# Nanobody substitutions against a Luteibacter DUF2188 protein

The target is a DUF2188 domain-containing protein from Luteibacter.

Target sequence: MNDAGRPFRIFIFYPGMNERVWRVLLPGGAKHLFPTEGRAVEFALASASSATAGRMRRVEVLKETLSGGWMVLARPAAQ

Starting nanobody, numbered sequentially along the chain: QVQLVESGGGVVQAGGSLRLSCAASGSVEYILIFAWYRQAPGNVRRLVAAIAEEEDFTNYEDSVRGRFTISRDNAENTVSLQMNSLKPEDTAIYYCNVLTEQSVDSPSQNSWGQGTQVTVSS

Modelled complex:
Amino acid sequence: MNDAGRPFRIFIFYPGMNERVWRVLLPGGAKHLFPTEGRAVEFALASASSATAGRMRRVEVLKETLSGGWMVLARPAAQ
Amino acid sequence: QVQLVESGGGVVQAGGSLRLSCAASGSVEYILIFAWYRQAPGNVRRLVAAIAEEEDFTNYEDSVRGRFTISRDNAENTVSLQMNSLKPEDTAIYYCNVLTEQSVDSPSQNSWGQGTQVTVSS
């Protein structure tokens, strides 16, 4: 798979044991902190929309679960 | 399928160091995230450190930041966790996990190995 075929990915990390912050990791290494899951999810989905407008049509938003796995919150529609 | 083998655990005195290693094999063409989790008795498994495809993308639990360093070797599909200045509260079973291109599309392929025990005595 070449780079043009790989999705743009946004990762939402569950808070650590001694903190209450949700972290959103964007491509390029930018990290954003939020006090709640809802705000982290809202930011990640908005960022995915901006990436689509910027001609990055395949965007996936992934969220870490409490048990240590990952789930897809949004999968891009290429059409 | 992905197979994960953790190693490097042991018993160490507080202030000591250990280096954990994890080799991933099987369907590992693109590993998006390597991660280390830990689970102490009576607690849920929680993230310790993660590293994305580019080695500058790291995320650390605050209690280990500055003491632990995650690194990956993409040629060998291996992740390591250098643990310095160990404390009794770091005592746990440490598990590695991966997020691959294939597991994004097939979440039932996520699995956990046996882990490696780290015990820090005071």

All structures, and all verdicts on whether binding rises, falls or holds, are computed rather than measured.

## Round 1: S106G

In the S106G variant, predicted binding is stronger than in the starting design. S106, in CDR3, makes no lasting contact, and glycine only grazes target R75. The binder shifts, however: its Y37 trades a hydrogen bond to the backbone of target G68 for one to G69, and its N97 gains one to target W70, while its E101 loses a salt bridge to target R6. Glycine's flexibility may permit this reseating. The variant becomes the parent.

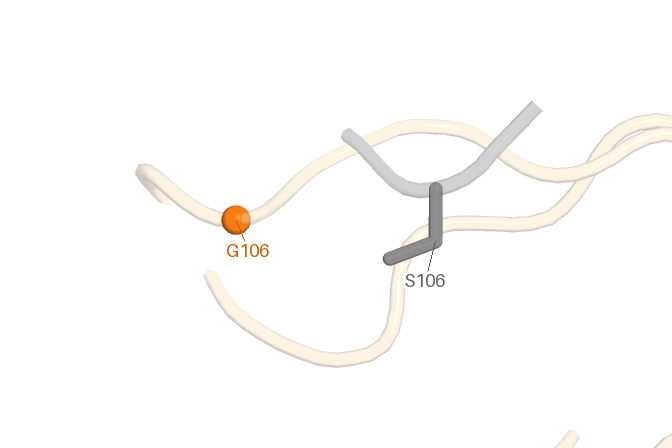
S106G, with the old binder laid onto the new pose, the old side chain in gray and the new residue in orange; target residues, blue in other close-ups, are too distant to draw. Here and below, any dashes link polar atoms that lie close in one sampled model; the text follows the consensus of the predictions, so the two can differ.

## Round 2: N110Y

Predicted binding with N110Y worsens. In CDR3, N110 rests against target G69 and hydrogen-bonds to the backbone of target W70. Tyrosine touches both but loses that bond. The pose moves, and binder Y37, T58 and N97 also lose hydrogen bonds, which new packing elsewhere apparently cannot repay. The parent stays.

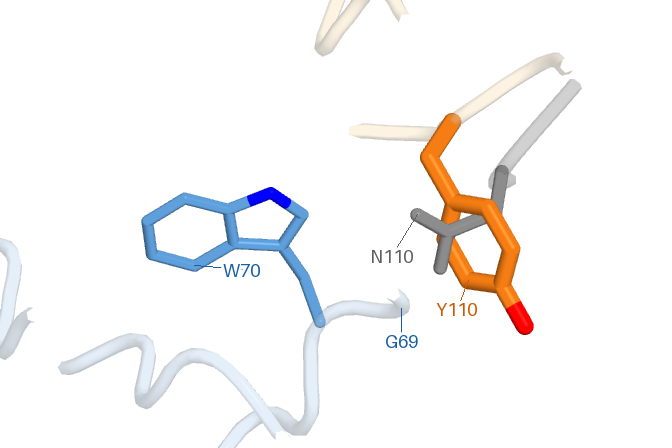
N110Y beside target G69 and W70.

## Round 3: A52T/E101Q

Carrying A52T/E101Q, the binder is predicted to improve on the parent. CDR2 position 52 lies against target F11 before and after. In CDR3, E101 forms salt bridges with target R9 and R58 but sits near the target's acidic E60. Neutral glutamine hydrogen-bonds to R9 without that repulsion. Charge relief or a snugger fit by threonine could be responsible, and neither is tested alone. Both substitutions are carried forward.

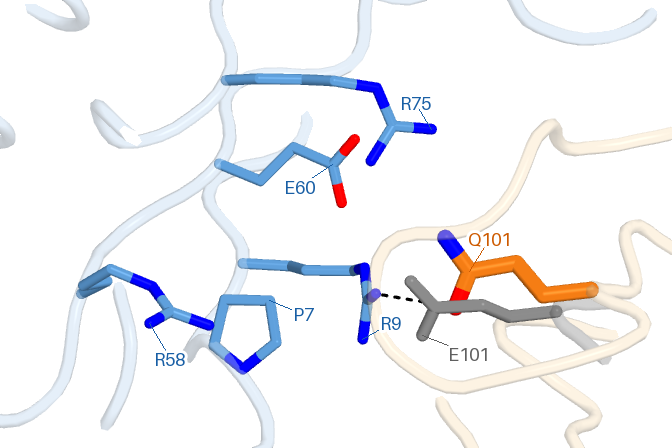
E101Q among target P7, R9, R58, E60 and R75.

## Round 4: T58W

The binder is modified by T58W, and its predicted affinity falls. In CDR2, the backbone of T58 hydrogen-bonds to target K31. Tryptophan instead leans on target R23 and K31, while binder D62 loses its salt bridge to R23 and binder T52 leaves target F11. The large ring seems to disrupt more than it adds. The parent is kept.

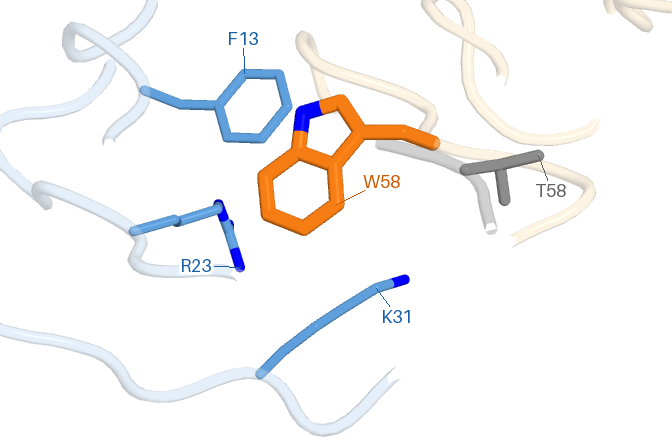
T58W with target F13, R23 and K31.

## Round 5: F57A/N110Y

The F57A/N110Y variant, set against the parent, is predicted to be a weaker binder. In CDR2, F57 covers target L25, G28 and G29, whereas alanine reaches only L25. Binder Y110 again lacks the bond to the target's W70 backbone, and binder Y37 and N97 again lose hydrogen bonds. Since N110Y is unfavorable alone in round 2, the cost of F57A is uncertain. Neither is retained.

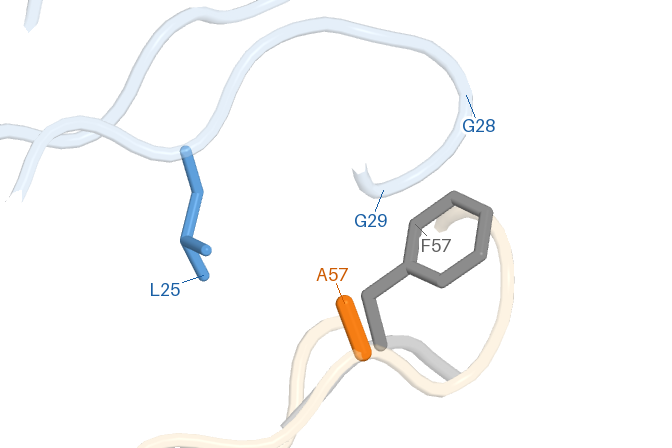
F57A facing target L25, G28 and G29.

## Round 6: I33L

In the I33L variant, modelled binding is about as strong as in the parent. Both isomers nestle against target F11 and W70 from CDR1, suggesting that this aromatic patch accepts either branching pattern in a hydrophobic side chain of this size. The parent keeps I33.

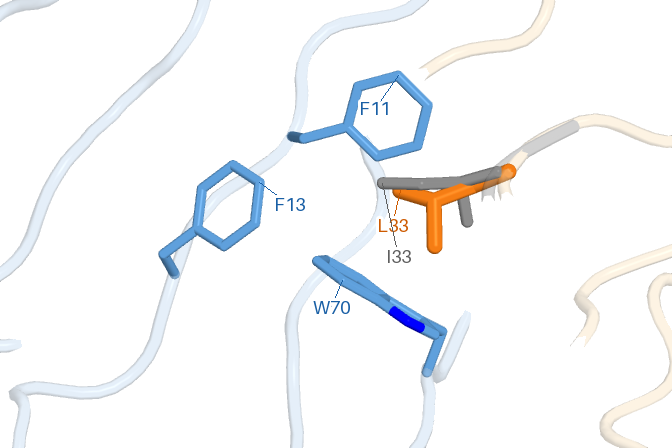
I33L near target F11, F13 and W70.

## Round 7: L99R

Computed binding with L99R worsens. In CDR3, L99 sits against target L62 and W70. Arginine still meets W70 and adds a hydrogen bond to its backbone, but gives up L62. Placing a charge on this nonpolar surface probably costs more than the bond returns. The substitution is dropped.

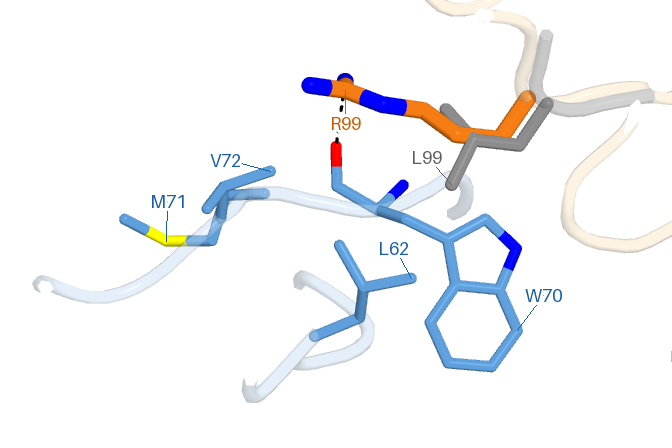
L99R with target L62, W70, M71 and V72.

## Round 8: E54I

Carrying E54I, the binder is essentially unchanged in predicted binding. The CDR2 glutamate forms a salt bridge with target R6, which isoleucine merely brushes. That bridge appears to contribute little, as is common when water competes for charged groups. The parent stands.

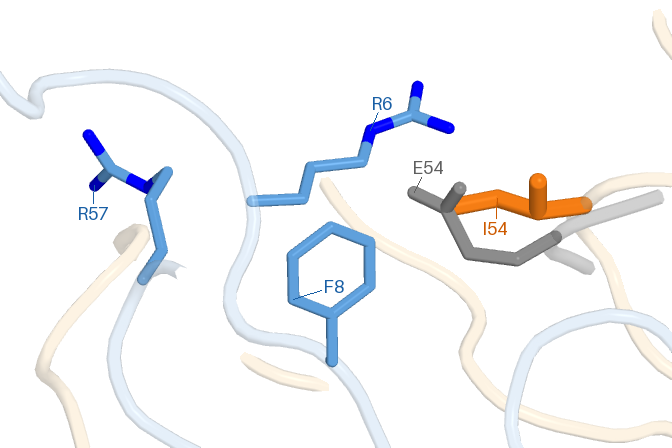
E54I near target R6, F8 and R57.

## Round 9: T52F/N59G

With T52F/N59G in CDR2, the binder's predicted affinity falls sharply. Phenylalanine extends the reach of position 52 from target F11 to F13 and L25, while glycine removes the contact of binder N59 with F13. Binder A50 also leaves F13, and binder T58 and N97 lose their hydrogen bonds. Crowding by the ring, loosening by the glycine, or both may be at work. Neither is kept.

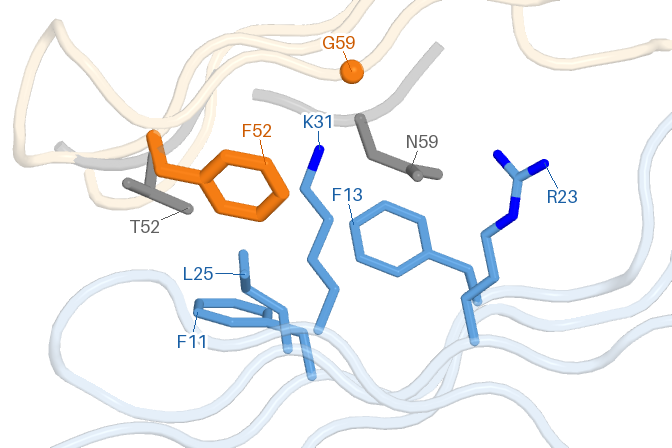
T52F/N59G among target F11, F13, R23, L25 and K31.

## Round 10: F57Y

The F57Y variant is computed to be roughly equivalent to the parent. Tyrosine preserves the ring's contacts with target L25, G28 and G29 and adds a hydrogen bond to the G28 backbone. The backbone of binder D62 also bonds to target E19. These additions bring no clear benefit, perhaps because they only replace bonds to water. F57 remains.

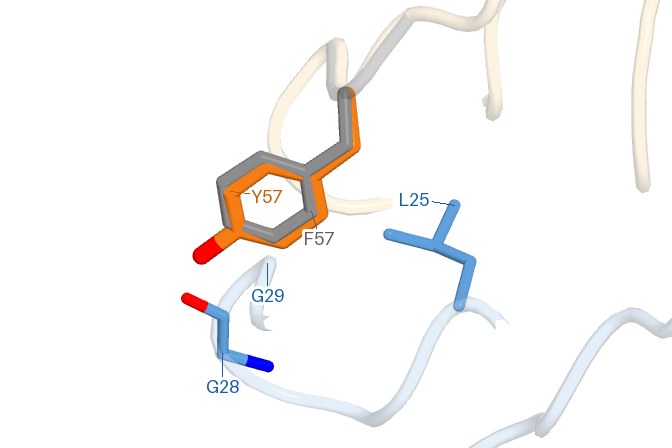
F57Y beside target L25, G28 and G29.

## Round 11: I33L/E53N

In the I33L/E53N variant, binding is expected to be about as strong as in the parent. Leucine again maintains contact with target F11 and W70. In CDR2, E53 pairs with target R6, whereas asparagine finds no stable partner, so this salt bridge also looks dispensable. The parent is unchanged.

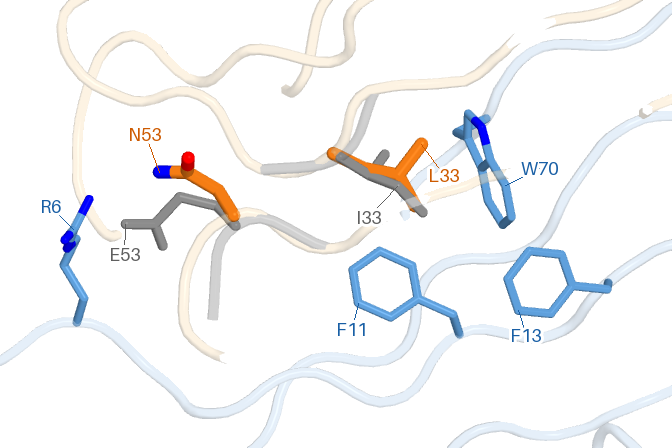
I33L/E53N with target R6, F11, F13 and W70.

## Round 12: E54Y

Predicted binding with E54Y worsens. The salt bridge to target R6 gives way to a hydrogen bond with the backbone of target R9, and binder E53 gains a salt bridge to R9. Isoleucine loses the same R6 bridge without penalty in round 8, so the contacts do not explain this decline. E54 stays.

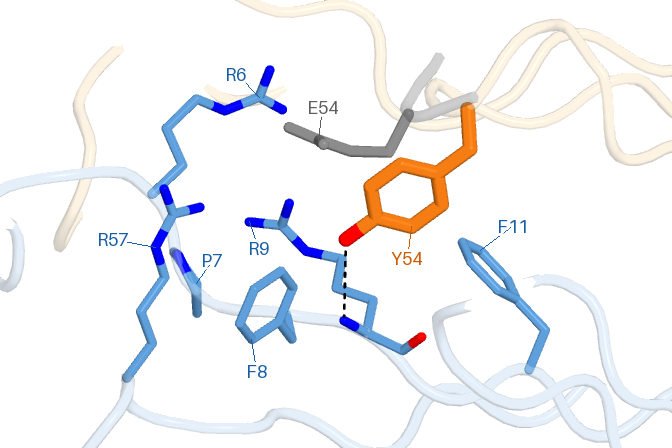
E54Y among target R6, P7, F8, R9, F11 and R57.

## Round 13: T58F

Carrying T58F, the binder is impaired in modelled binding relative to the parent. The backbone hydrogen bond to target K31 disappears, and the ring settles on nothing. Binder A50 and F57 lose touch with target F13 and G29, respectively. New polar links, from binder E53 to target R9 and binder N59 to target K31, apparently fail to compensate. The variant is set aside.

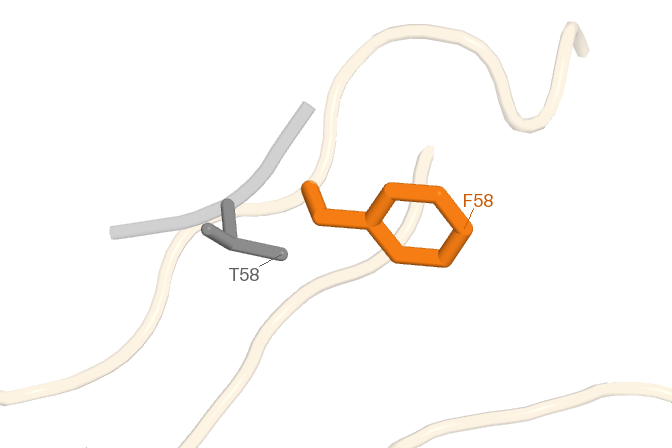
T58F, with no target residue near enough to draw.

## Round 14: N59E

The binder is modified by N59E, and its computed affinity holds steady. Glutamate retains asparagine's contact with target F13 and adds salt bridges to target R23 and K31. The charges are complementary, but the cost of stripping water from them may cancel the gain. The parent keeps N59.

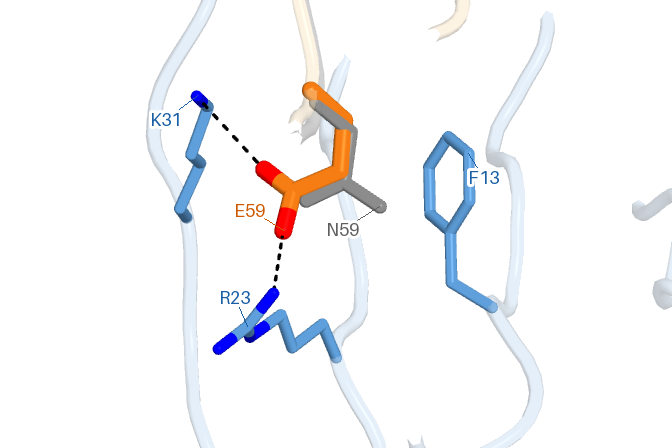
N59E beside target F13, R23 and K31.

## Round 15: L32V

The L32V variant, set against the parent, is predicted to be a stronger binder. In CDR1, leucine touches target R9, while valine touches both R9 and F11. The shorter, beta-branched side chain seems to fit better at the edge of the aromatic patch. This variant becomes the parent.

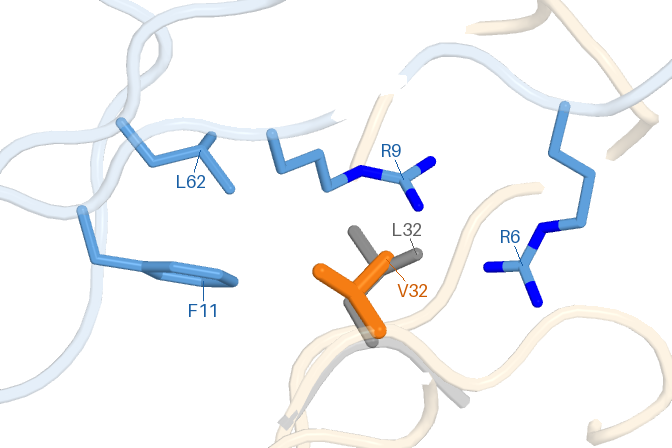
L32V with target R6, R9, F11 and L62.

## Round 16: Y30W/G106Q

In the Y30W/G106Q variant, predicted binding roughly matches the parent's. In CDR1, tryptophan keeps tyrosine's contact with target R6 and adds P7. Glutamine loses the backbone hydrogen bond that binder G106 now makes to target R75. Elsewhere, binder I33, N43 and V104 gain contacts while binder L99, N110 and W112 lose some. Gains and losses may offset each other, and neither substitution is adopted.

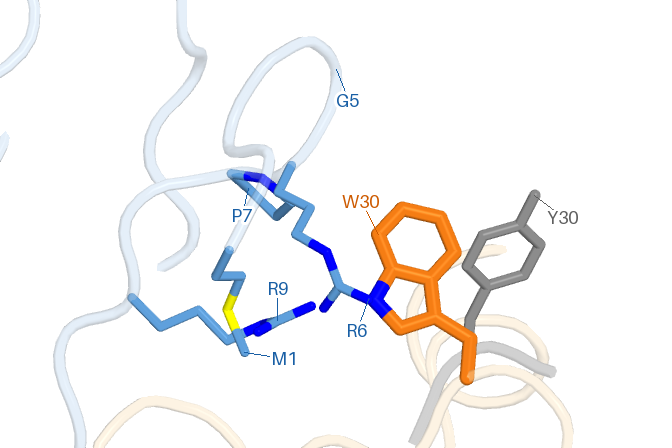
Y30W near target M1, G5, R6, P7 and R9.

## Round 17: T58I

Modelled binding with T58I worsens. Isoleucine is beta-branched like threonine, yet it too loses the backbone hydrogen bond to target K31 and offers nothing in return. Tryptophan and phenylalanine share that loss, suggesting that small, polar threonine helps hold the binder's backbone in position. T58 is retained.

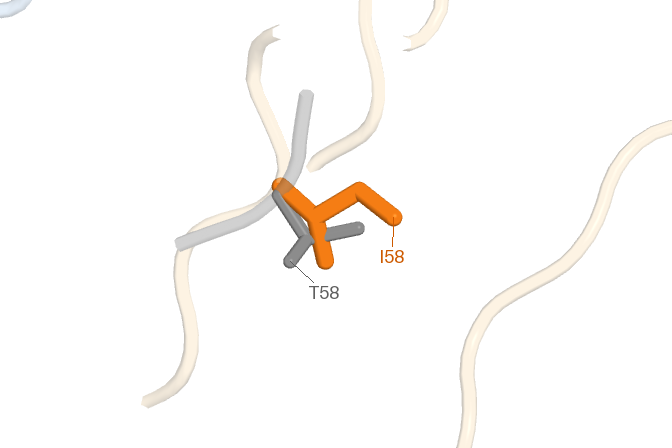
T58I, with no target residue close enough to appear.

## Round 18: S103T

Carrying S103T, the binder is predicted to bind about as well as the parent. Neither serine nor threonine engages the target consistently from this CDR3 position, so the added methyl probably has nothing to act on. The parent stands.

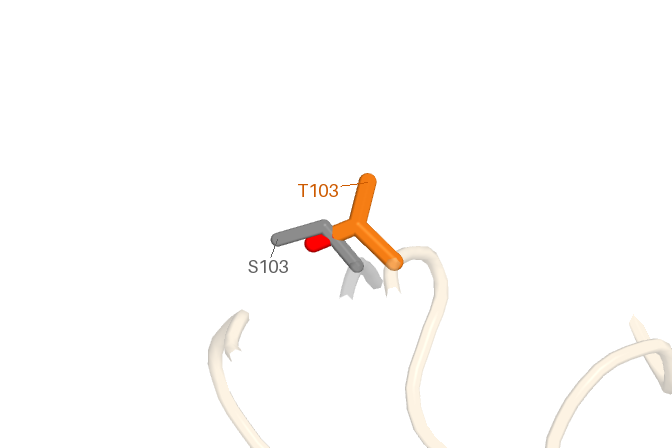
S103T, with no target residue within drawing range.

## The final design and what the predictions favor

The best design carries L32V/A52T/E101Q/S106G. It is predicted to bind far better than the starting nanobody, and its interface is modelled with confidence.

Final sequence: QVQLVESGGGVVQAGGSLRLSCAASGSVEYIVIFAWYRQAPGNVRRLVAAITEEEDFTNYEDSVRGRFTISRDNAENTVSLQMNSLKPEDTAIYYCNVLTQQSVDGPSQNSWGQGTQVTVSS

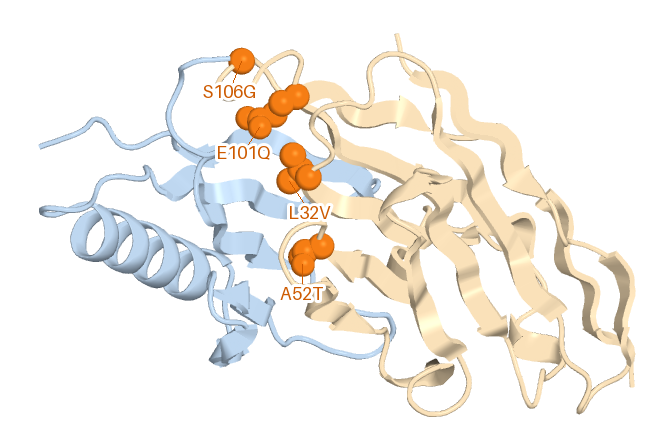
The final complex, with the target in pale blue, the binder in pale orange and the L32V/A52T/E101Q/S106G positions as orange spheres.

The predictions favor modestly sized, uncharged side chains over the target's hydrophobic strand residues F11, F13, L62 and W70. On the binder, that means valine at 32, isoleucine or leucine at 33, small residues at 50 and 52, and leucine at 47 and 99. Binder position 59 meets target F13 with either asparagine or glutamate, and position 57 covers target L25, G28 and G29 with either phenylalanine or tyrosine.

Around this core, they favor preserving hydrogen bonds from binder Y37 to target E64 and G69, binder T58 to target K31, and binder N97 and N110 to target W70. Glycine suits binder position 106 near target R75. Glutamine at binder position 101, between target R9 and E60, is favored at least in combination with A52T.

They argue against larger hydrophobic residues at binder position 58, arginine at 99, tyrosine at 54 or 110, and especially the T52F/N59G pair. Extra salt bridges or hydrogen bonds do not reliably raise predicted affinity, so close fit with the existing backbone bonds intact is the better guide.